# Side-chain substitutions in a nanobody against a GIY-YIG domain protein

A protein surface that mixes hydrocarbon with charged and polar groups poses a problem of trade-offs. A binder can gain by shielding nonpolar atoms from water, but each polar group it covers needs a new partner to replace the water it loses. Here that surface belonged to a GIY-YIG domain-containing protein from Bacteroidota, possibly a single domain of it, and the binder was a nanobody.

Target sequence: MKYFDYIIYSPGIDSYYKGQTSCLEDRLNRHNRGYEKATQHGAPWELVWSTTKPTRGEALQLEKKLKNLSREKTIEFIKKYS

Starting nanobody: EVQLVESGGGLVQPGGSLRLSCAASGFEFEFYSMSWVRQAPGKGLEWVATIRSATGKTDYVDSVQGRFTISRDNAKKSLYLQMNSLRAEDTAVYYCARILPAPNPRDAIVDKRGQGTLVTVSS

A model of the two together, with the target as the first chain:
């Protein structure tokens, strides 16, 4: 089973969102259909980075680190790890 | 492994048409904005067109507006560029590009690109 970490960007509100999921395609569709409360006001979203981890614990740990990044550090992270 | 493979280039007369294709693999194609960029002989890369994943919005450099159409097929993981009314100035190697969008369009970065396909417009 794959565990994804991802970063999405909303051109409409000029904002980044970081998440974790076991099913990336389904989760991104939920963001863009307005089914996720945290991101519904920013739909539609674009995927700008993703990775996989072998365990849920590792994916959740990375998600925590990603969510702690400032906007500037998020942009630097995407550039560095793409 | 991310791969982008362009095809469809060739030799055409001024006023002619070509359709470029790009086959993508190794990433979540439907969720990334994509561009065509080109490089004329002895020149740097020039942005040609972008299609955004989230909105489907298309943007074009002024010199190709009204002549070129960017499109995508997410089921086939493919990007296209329909080029009509070709001019000698359109002669270049054309590259399919995955981009990292930024709030300022000038800051968008070509993240991955293919090896390109040559378009020659004879005059």
């Amino acid at each position: 089973m794959k565990y994804f970490d991802y970063i999405i960007y909303s051109p409409g509100i000029d904002s980044y969102y970081k998440g974790q999921t076991s099913c990336l395609e389904d989760r991104l569709n939920r963001h863009n259909r307005g089914y996720e409360k945290a991101t519904q006001h920013g739909a539609p979203w674009e995927l700008v980075w993703s990775t996989t981890k072998p365990t849920r614990g590792e994916a959740l740990q990375l998600e925590k680190k990603l969510k702690n990044l400032s906007r500037e550090k998020t942009i630097e992270f995407i550039k560095k790890y793409s | 492994e991310v791969q982008l493979v362009e095809s469809g280039g060739g030799l055409v007369q001024p006023g002619g048409s070509l359709r470029l294709s790009c086959a993508a693999s190794g990433f979540e194609f439907e969720f990334y904005s994509m561009s065509w960029v080109r490089q004329a002989p002895g020149k740097g890369l020039e942005w040609v067109a972008t299609i955004r994943s989230a909105t489907g919005k298309t943007d074009y450099v002024d010199s190709v507006q009204g002549r070129f159409t960017i499109s995508r097929d997410n089921a086939k993981k493919s990007l296209y560029l329909q080029m009509n009314s070709l001019r000698a100035e359109d002669t270049a190697v054309y590259y399919c590009a995955r981009i990292l969008p930024a709030p300022n369009p000038r800051d968008a970065i070509v993240d991955k690109r293919g090896q390109g396909t040559l378009v020659t417009v004879s005059s």

Every structure, and whether each change helped or hurt binding, came from computation and was not checked by experiment. Residues are numbered sequentially along each chain, not by an antibody scheme, and CDR1, CDR2 and CDR3 are the nanobody's binding loops. Each mutant was built from and compared with the reference, the best design up to that point.

## Phe32, Tyr33 and Leu101

The first mutant carried phenylalanine in place of Tyr32 and tyrosine in place of Ser33 in CDR1, with leucine in place of Pro101 in CDR3. It scored below the starting design. Neither molecule could be placed reliably on the target, so no contacts explained the difference.

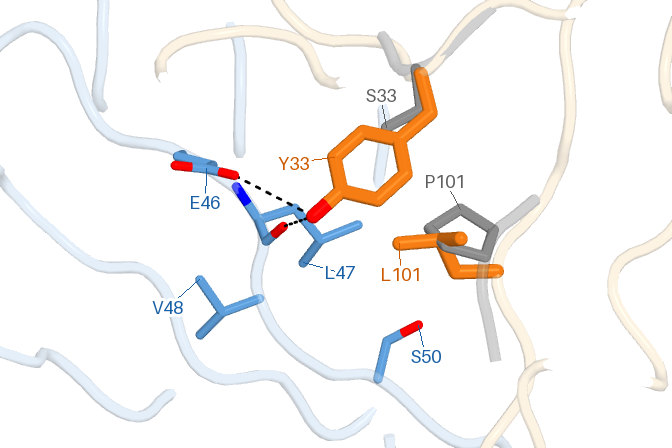
Leucine in place of Pro101 and tyrosine in place of Ser33, with the old binder laid onto the new pose: old side chains gray, new ones orange, and target Glu46, Leu47, Val48 and Ser50 blue. Dashes in these pictures mark polar contacts in a single prediction; the text counts only contacts that most of the models share.

## Arg53, Tyr54 and Trp100

Arginine in place of Ser53 and tyrosine in place of Ala54 in CDR2, with tryptophan in place of Leu100 in CDR3, were predicted to weaken binding. All three added bulk, but the nanobody's position remained uncertain.

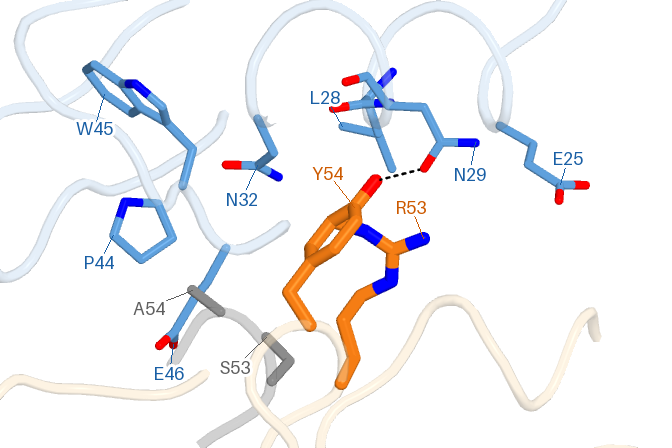
Tyrosine in place of Ala54 and arginine in place of Ser53, with target Asn29, Asn32, Trp45 and Glu46.

## His31

Histidine in place of Phe31 in CDR1 was disfavored by the calculation. The ring became smaller and more polar, though without a dependable pose the loss could not be traced to a contact.

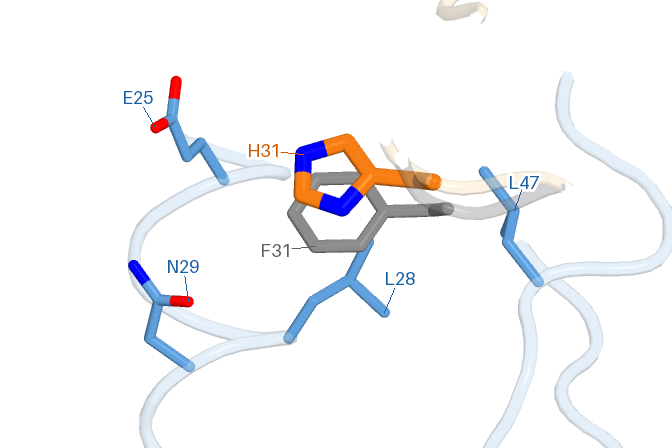
Histidine in place of Phe31, with target Glu25, Leu28, Asn29 and Leu47.

## Lys53

With lysine in place of Ser53, the mutant scored below the reference. A long, positively charged side chain in CDR2 left the binding mode unresolved.

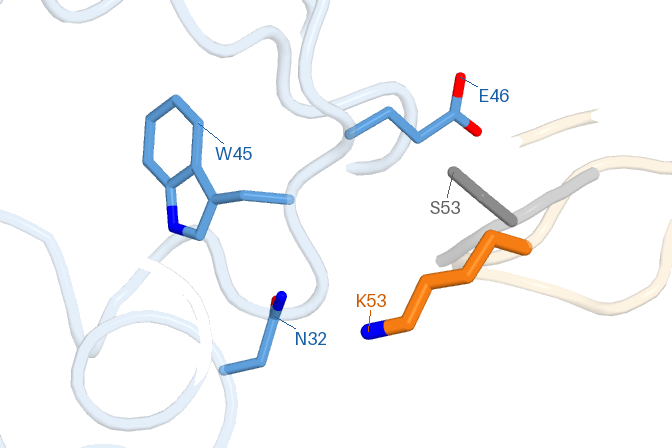
Lysine in place of Ser53, with target Asn32, Trp45 and Glu46.

## Lys30, Arg53 and Leu109

Lysine in place of Glu30, arginine in place of Ser53 and leucine in place of Ile109, one in each loop, were predicted to diminish binding. The nanobody became more positive but still found no clear position on the target.

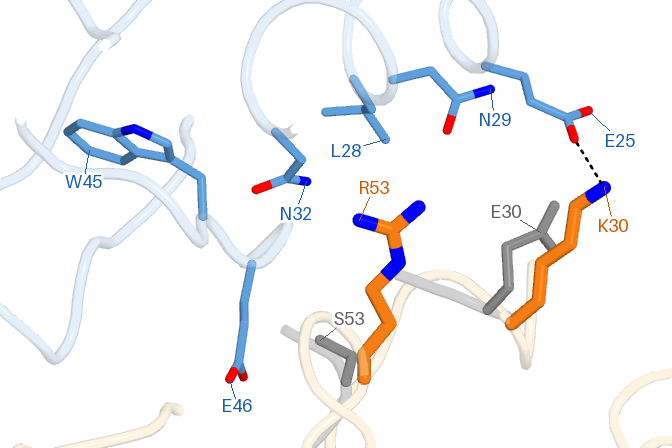
Arginine in place of Ser53 and lysine in place of Glu30, with target Glu25, Asn29, Trp45 and Glu46.

## Asn31, Arg54 and Pro109

Asparagine in place of Phe31, arginine in place of Ala54 and proline in place of Ile109 were together disfavored. They removed a ring, added a charge and constrained the CDR3 backbone, and the model was too uncertain to say which mattered.

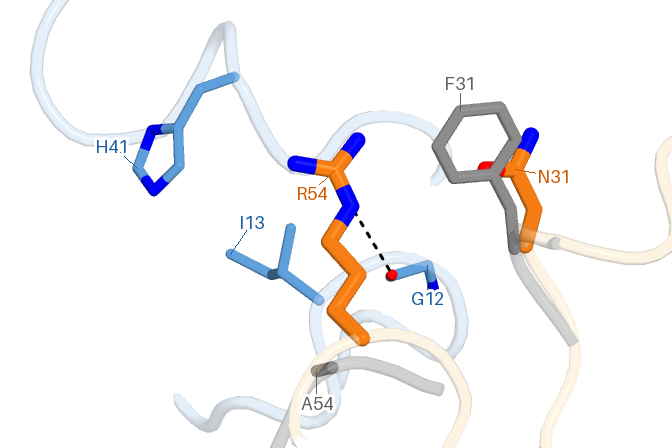
Asparagine in place of Phe31 and arginine in place of Ala54, the old binder overlaid on the new pose, with target Gly12, Ile13 and His41.

## Ala30, Asp33 and Ile101

A mutant with alanine in place of Glu30, aspartate in place of Ser33 and isoleucine in place of Pro101 scored below the reference. Moving a negative charge along CDR1 while removing a CDR3 proline gave no interpretable interface.

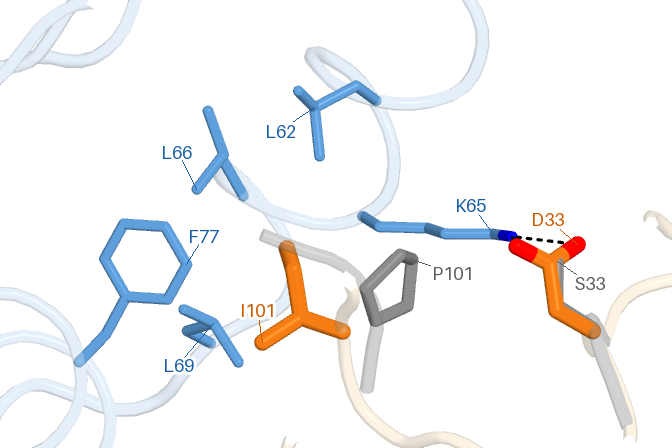
Isoleucine in place of Pro101 and aspartate in place of Ser33, the old binder overlaid on the new pose, with target Leu62, Lys65, Leu66, Leu69 and Phe77.

## Phe30, Trp32 and Tyr100

Phenylalanine in place of Glu30, tryptophan in place of Tyr32 and tyrosine in place of Leu100 were predicted to weaken binding. Aromatic rings are common in antibody interfaces, but these produced no trustworthy pose. The starting design remained the reference.

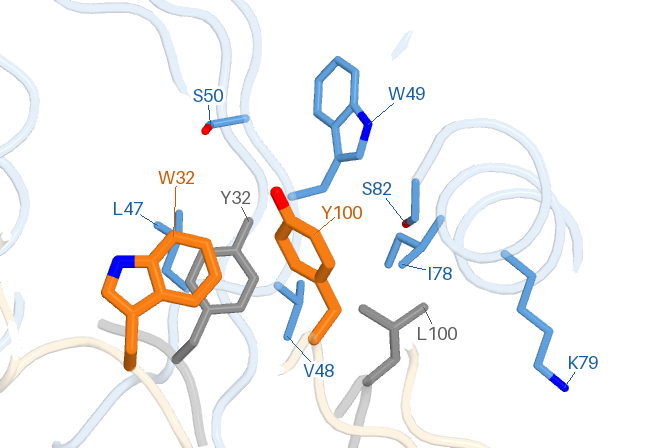
Tyrosine in place of Leu100 and tryptophan in place of Tyr32, with target Leu47, Val48, Trp49 and Ile78.

## Gly54, Ile100 and Leu111

With glycine in place of Ala54, isoleucine in place of Leu100 and leucine in place of Asp111, the modelled interface improved greatly. The nanobody now adopted a well-defined pose. In CDR3, Ile100 lay against target Tyr9, Tyr16, Val48 and Ile78, while Leu111 rested on target Ile78 and Lys79, both in a helix. Gly54 in CDR2 made no consistent contact.

The two aliphatic side chains plausibly covered a nonpolar patch, to which even a lysine can contribute through its hydrocarbon stem. This mutant alone could not divide the credit among the substitutions. All three were carried forward in the new reference.

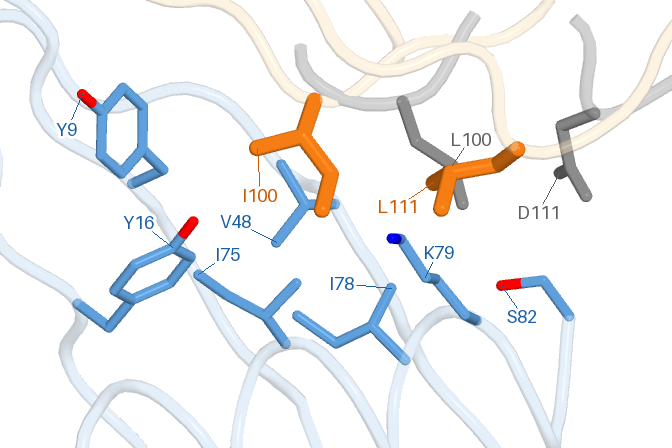
Isoleucine in place of Leu100 and leucine in place of Asp111, with target Tyr9, Tyr16, Val48, Ile78 and Lys79.

## Gly102

Glycine in place of Ala102 in CDR3 left predicted binding about the same. Both residues only grazed target Tyr9 and Pro11, so the methyl group probably contributed little. Alanine was retained.

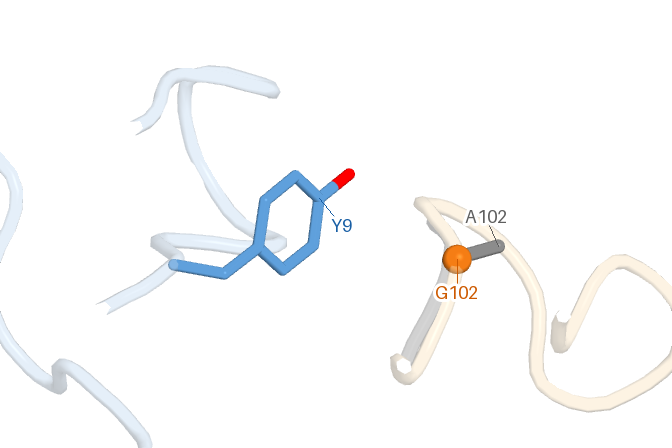
Glycine in place of Ala102, with target Tyr9.

## Glu111

Glutamate in place of Leu111 was predicted to diminish binding. Like leucine, it touched target Ile78, but it exchanged contact with target Lys79 for packing and a backbone hydrogen bond with Ser82. Elsewhere, binder Ile109 picked up target Lys79, and binder Pro101 lost target Pro11.

No salt bridge to the lysine appeared. The likely cost was holding an unpaired charge against nonpolar surface, and the reference kept its leucine.

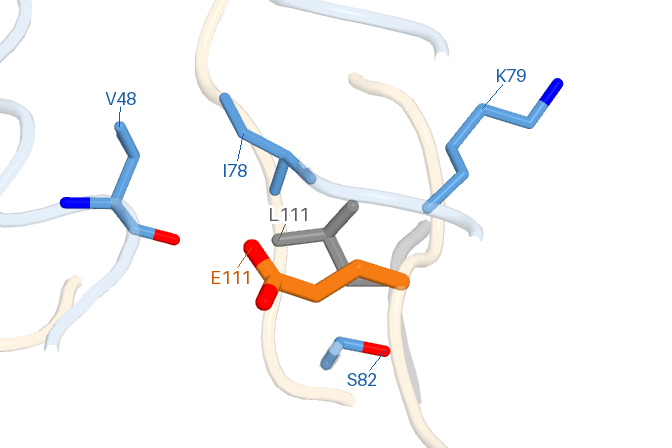
Glutamate in place of Leu111, with target Val48, Ile78, Lys79 and Ser82.

## Tyr53, Ser101 and Asn111

With tyrosine in place of Ser53, serine in place of Pro101 and asparagine in place of Leu111, the modelled interface deteriorated sharply. Where Ser53 had only brushed target Glu46, Tyr53 packed against Trp45 and Glu46 and hydrogen-bonded to target Asn32. Pro101 had covered target Tyr9, Pro11 and Glu46, whereas Ser101 kept the Tyr9 packing and hydrogen-bonded to Glu46. Asn111 gave up target Ile78 and Lys79 for a hydrogen bond to Ser82, and binder Tyr32 lost a hydrogen bond to target Ser50.

The new hydrogen bonds apparently did not repay the lost CDR3 packing, perhaps because polar groups already bond well to water. No single substitution could be blamed, and none was kept.

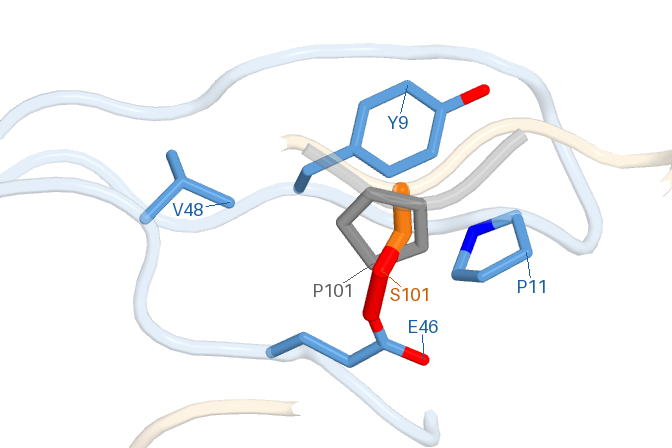
Serine in place of Pro101, with target Tyr9, Pro11, Glu46 and Val48.

## Leu28

Leucine in place of Glu28 in CDR1 was predicted to boost binding greatly. The glutamate had made no lasting contact, whereas leucine nestled against target Leu24 and Glu25 in a helix and Leu47 in a strand. Binder Phe31 gained packing against target Asn29 and a backbone-to-backbone hydrogen bond with Leu47.

There were apparent costs: binder Glu30 came close to the like charge of target Glu25, and hydrogen bonds from binder Tyr32 to target Ser50 and from binder Arg98 to target Ser82 disappeared. Covering the target's leucines, and removing a carboxylate from a position near its Glu25, probably outweighed these. This mutant became the reference.

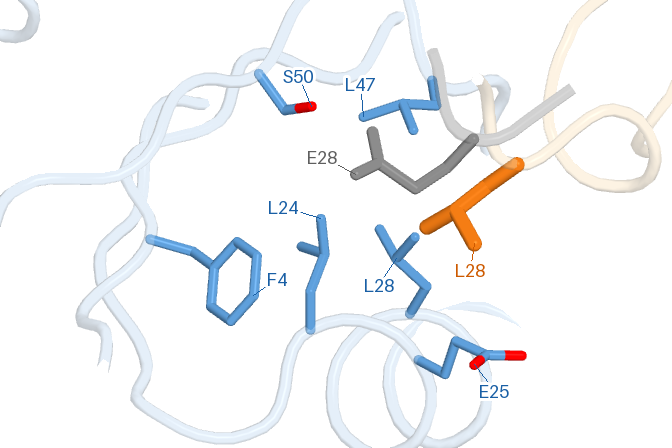
Leucine in place of binder Glu28, with target Phe4, Leu24, Glu25, Leu28 and Leu47.

## Val28, Val100 and Tyr101

Valine in place of Leu28, valine in place of Ile100 and tyrosine in place of Pro101 scored far below the reference. Binder Leu28 had touched target Leu24, Glu25 and Leu47, Ile100 had met target Ile78, and Pro101 had covered target Tyr9 and Val48. The mutant could no longer be positioned reliably. Shortening two side chains while replacing a compact proline with a large ring may have spoiled the fit, but the effects were not separable.

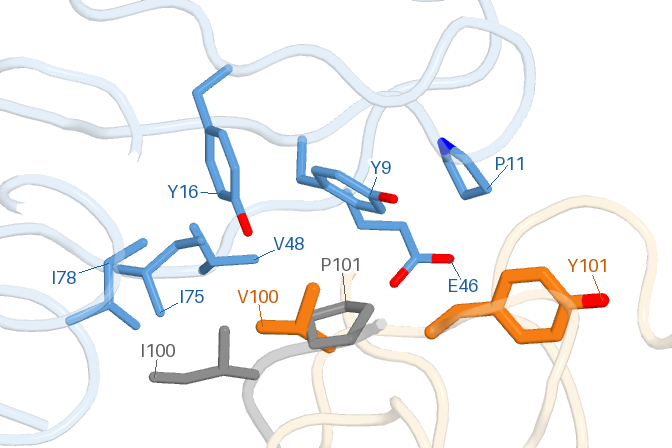
Valine in place of Ile100 and tyrosine in place of Pro101, with target Tyr9, Tyr16, Val48 and Ile78.

## Phe32, Thr53 and Ala103

Phenylalanine in place of Tyr32, threonine in place of Ser53 and alanine in place of Pro103 scored about level with the reference. Phe32 preserved the packing against target Leu47 and Val48, suggesting that the hydroxyl was dispensable. Thr53 leaned on target Glu46, which serine had only skimmed. Ala103 in CDR3 replaced faint contacts with target Tyr9 and Asp14 by a backbone hydrogen bond to Tyr9. These additions brought no net benefit and were not adopted.

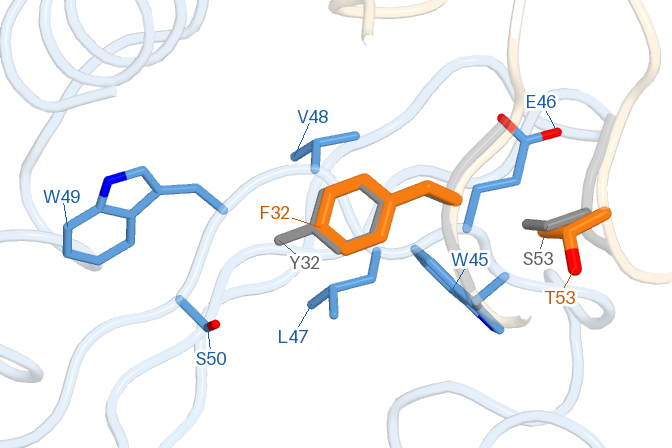
Phenylalanine in place of Tyr32 and threonine in place of Ser53, with target Trp45, Glu46, Leu47 and Val48.

## Leu32

The calculation was essentially indifferent to leucine in place of Tyr32. The smaller side chain held on to target Leu47 but lost Val48. Meanwhile, binder Ile100 packed against that valine and binder Arg98 hydrogen-bonded to its backbone, which may have compensated. Tyrosine stayed in the reference.

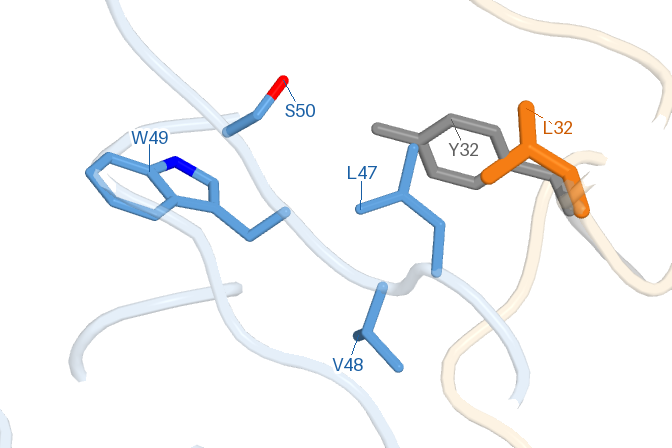
Leucine in place of Tyr32, with target Leu47, Val48, Trp49 and Ser50.

## Arg31, Arg32 and Arg112

Arginine in place of each of Phe31, Tyr32 and Lys112 was predicted to weaken binding severely. Phe31 had lain against target Glu25, Leu28, Asn29 and Leu47. Arg31 still touched both leucines and made a salt bridge with target Glu25 and a hydrogen bond to Asn29, but lost the backbone pairing with Leu47. Arg32 kept tyrosine's contacts with target Leu47 and Val48 and hydrogen-bonded to their backbone. In CDR3, Arg112 packed and hydrogen-bonded with target Ser82, which lysine had scarcely reached.

Binder Ile100 and Pro101 also gained packing, but binder Leu28 lost its hold on target Leu24, Glu25 and Leu47. That loss, with the cost of drawing charged groups out of water, could explain why a mutant rich in new contacts fared so poorly. It was not carried forward.

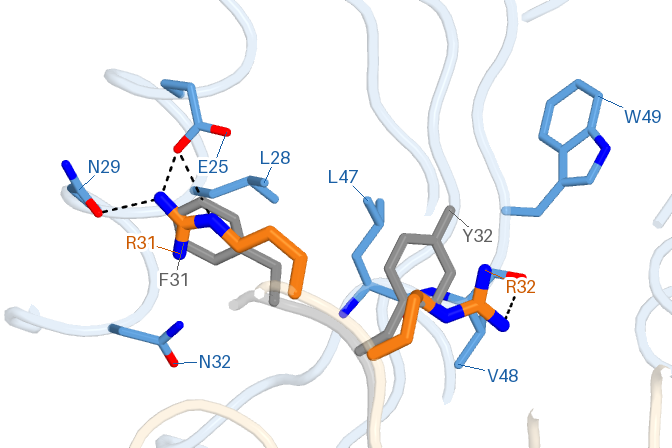
Arginine in place of Phe31 and of Tyr32, with target Glu25, Leu28, Asn29, Leu47 and Val48.

## Asp111

Aspartate in place of Leu111, a return to the starting residue, was disfavored by the calculation. Leucine's packing against target Ile78, Lys79 and Ser82 gave way to a hydrogen bond with Ser82. This reversal isolated one of the three substitutions adopted together earlier and supported a contribution from Leu111 itself, which was kept. As with glutamate, an acid seemed a poor match for this surface.

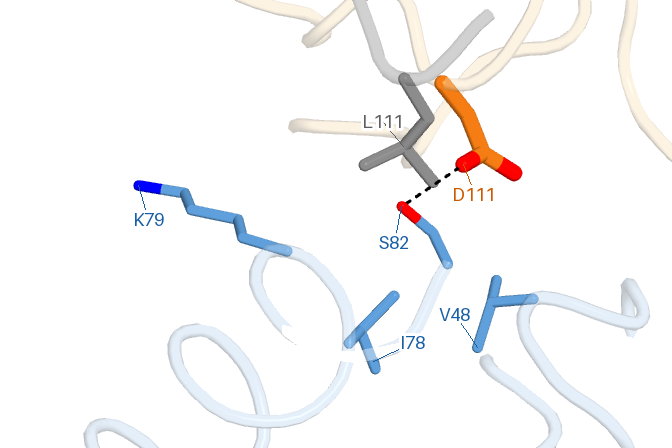
Aspartate in place of Leu111, with target Val48, Ile78, Lys79 and Ser82.

## Gln100

With glutamine in place of Ile100, predicted binding was little changed. Glutamine maintained the contact with target Ile78 and added a hydrogen bond to target Tyr16, while binder Leu28 lost touch with target Glu25. A neutral polar group was perhaps tolerated because it found a partner without sacrificing the packing. Isoleucine was retained.

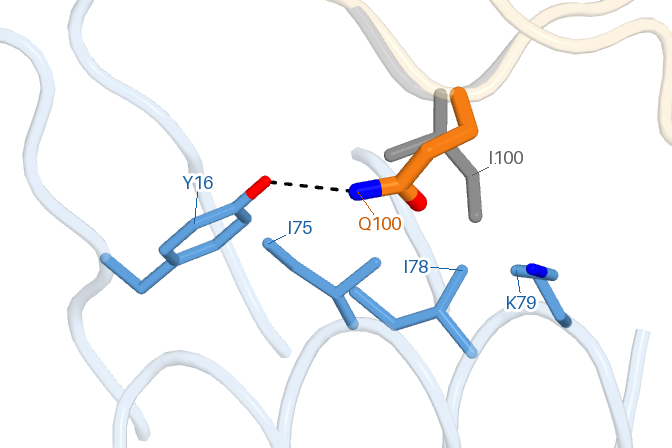
Glutamine in place of Ile100, with target Tyr16, Ile75, Ile78 and Lys79.

## The resulting design and the target's preferences

The best design carried leucine in place of Glu28, glycine in place of Ala54, isoleucine in place of Leu100 and leucine in place of Asp111. It scored far above the start, and its interface was modelled with confidence.

Final nanobody: EVQLVESGGGLVQPGGSLRLSCAASGFLFEFYSMSWVRQAPGKGLEWVATIRSGTGKTDYVDSVQGRFTISRDNAKKSLYLQMNSLRAEDTAVYYCARIIPAPNPRDAIVLKRGQGTLVTVSS

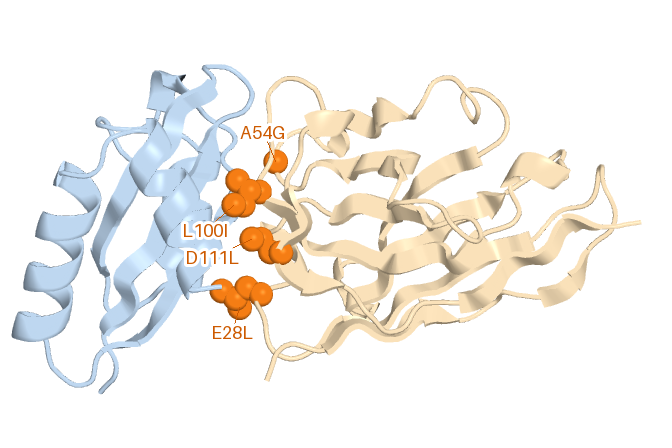
The whole final complex, with the target pale blue, the binder pale orange and the side chains that differ from the start as orange spheres.

The predictions favored nonpolar contact in two regions. In CDR1, leucine at position 28 covered target Leu24, Glu25 and Leu47 and gave the only large gain traced to one substitution. Binder Phe31 supplied neighboring packing and a backbone hydrogen bond, and every mutant that replaced it scored lower. In CDR3, leucine at position 111, against target Ile78 and Lys79, was preferred to either acid. Every mutant lacking binder Pro101, which covered target Tyr9 and Val48, was also disfavored, although that proline was never changed alone.

Other binder positions were more permissive. Position 32 accepted tyrosine, phenylalanine or leucine against target Leu47, and position 100 accepted isoleucine or glutamine against target Ile78. Binder Ser33 and Arg52 gave target Glu46 a hydrogen bond and a salt bridge, binder Thr55 met target Pro44, and binder Ile109 met target Lys79, but none was tested individually, nor was Gly54.

Overall, the calculations favored leucines at binder positions 28 and 111, with Phe31 and Pro101 preserved. They argued against acidic side chains at those two leucine positions, and against adding hydrogen bonds or salt bridges at the expense of the leucines' packing.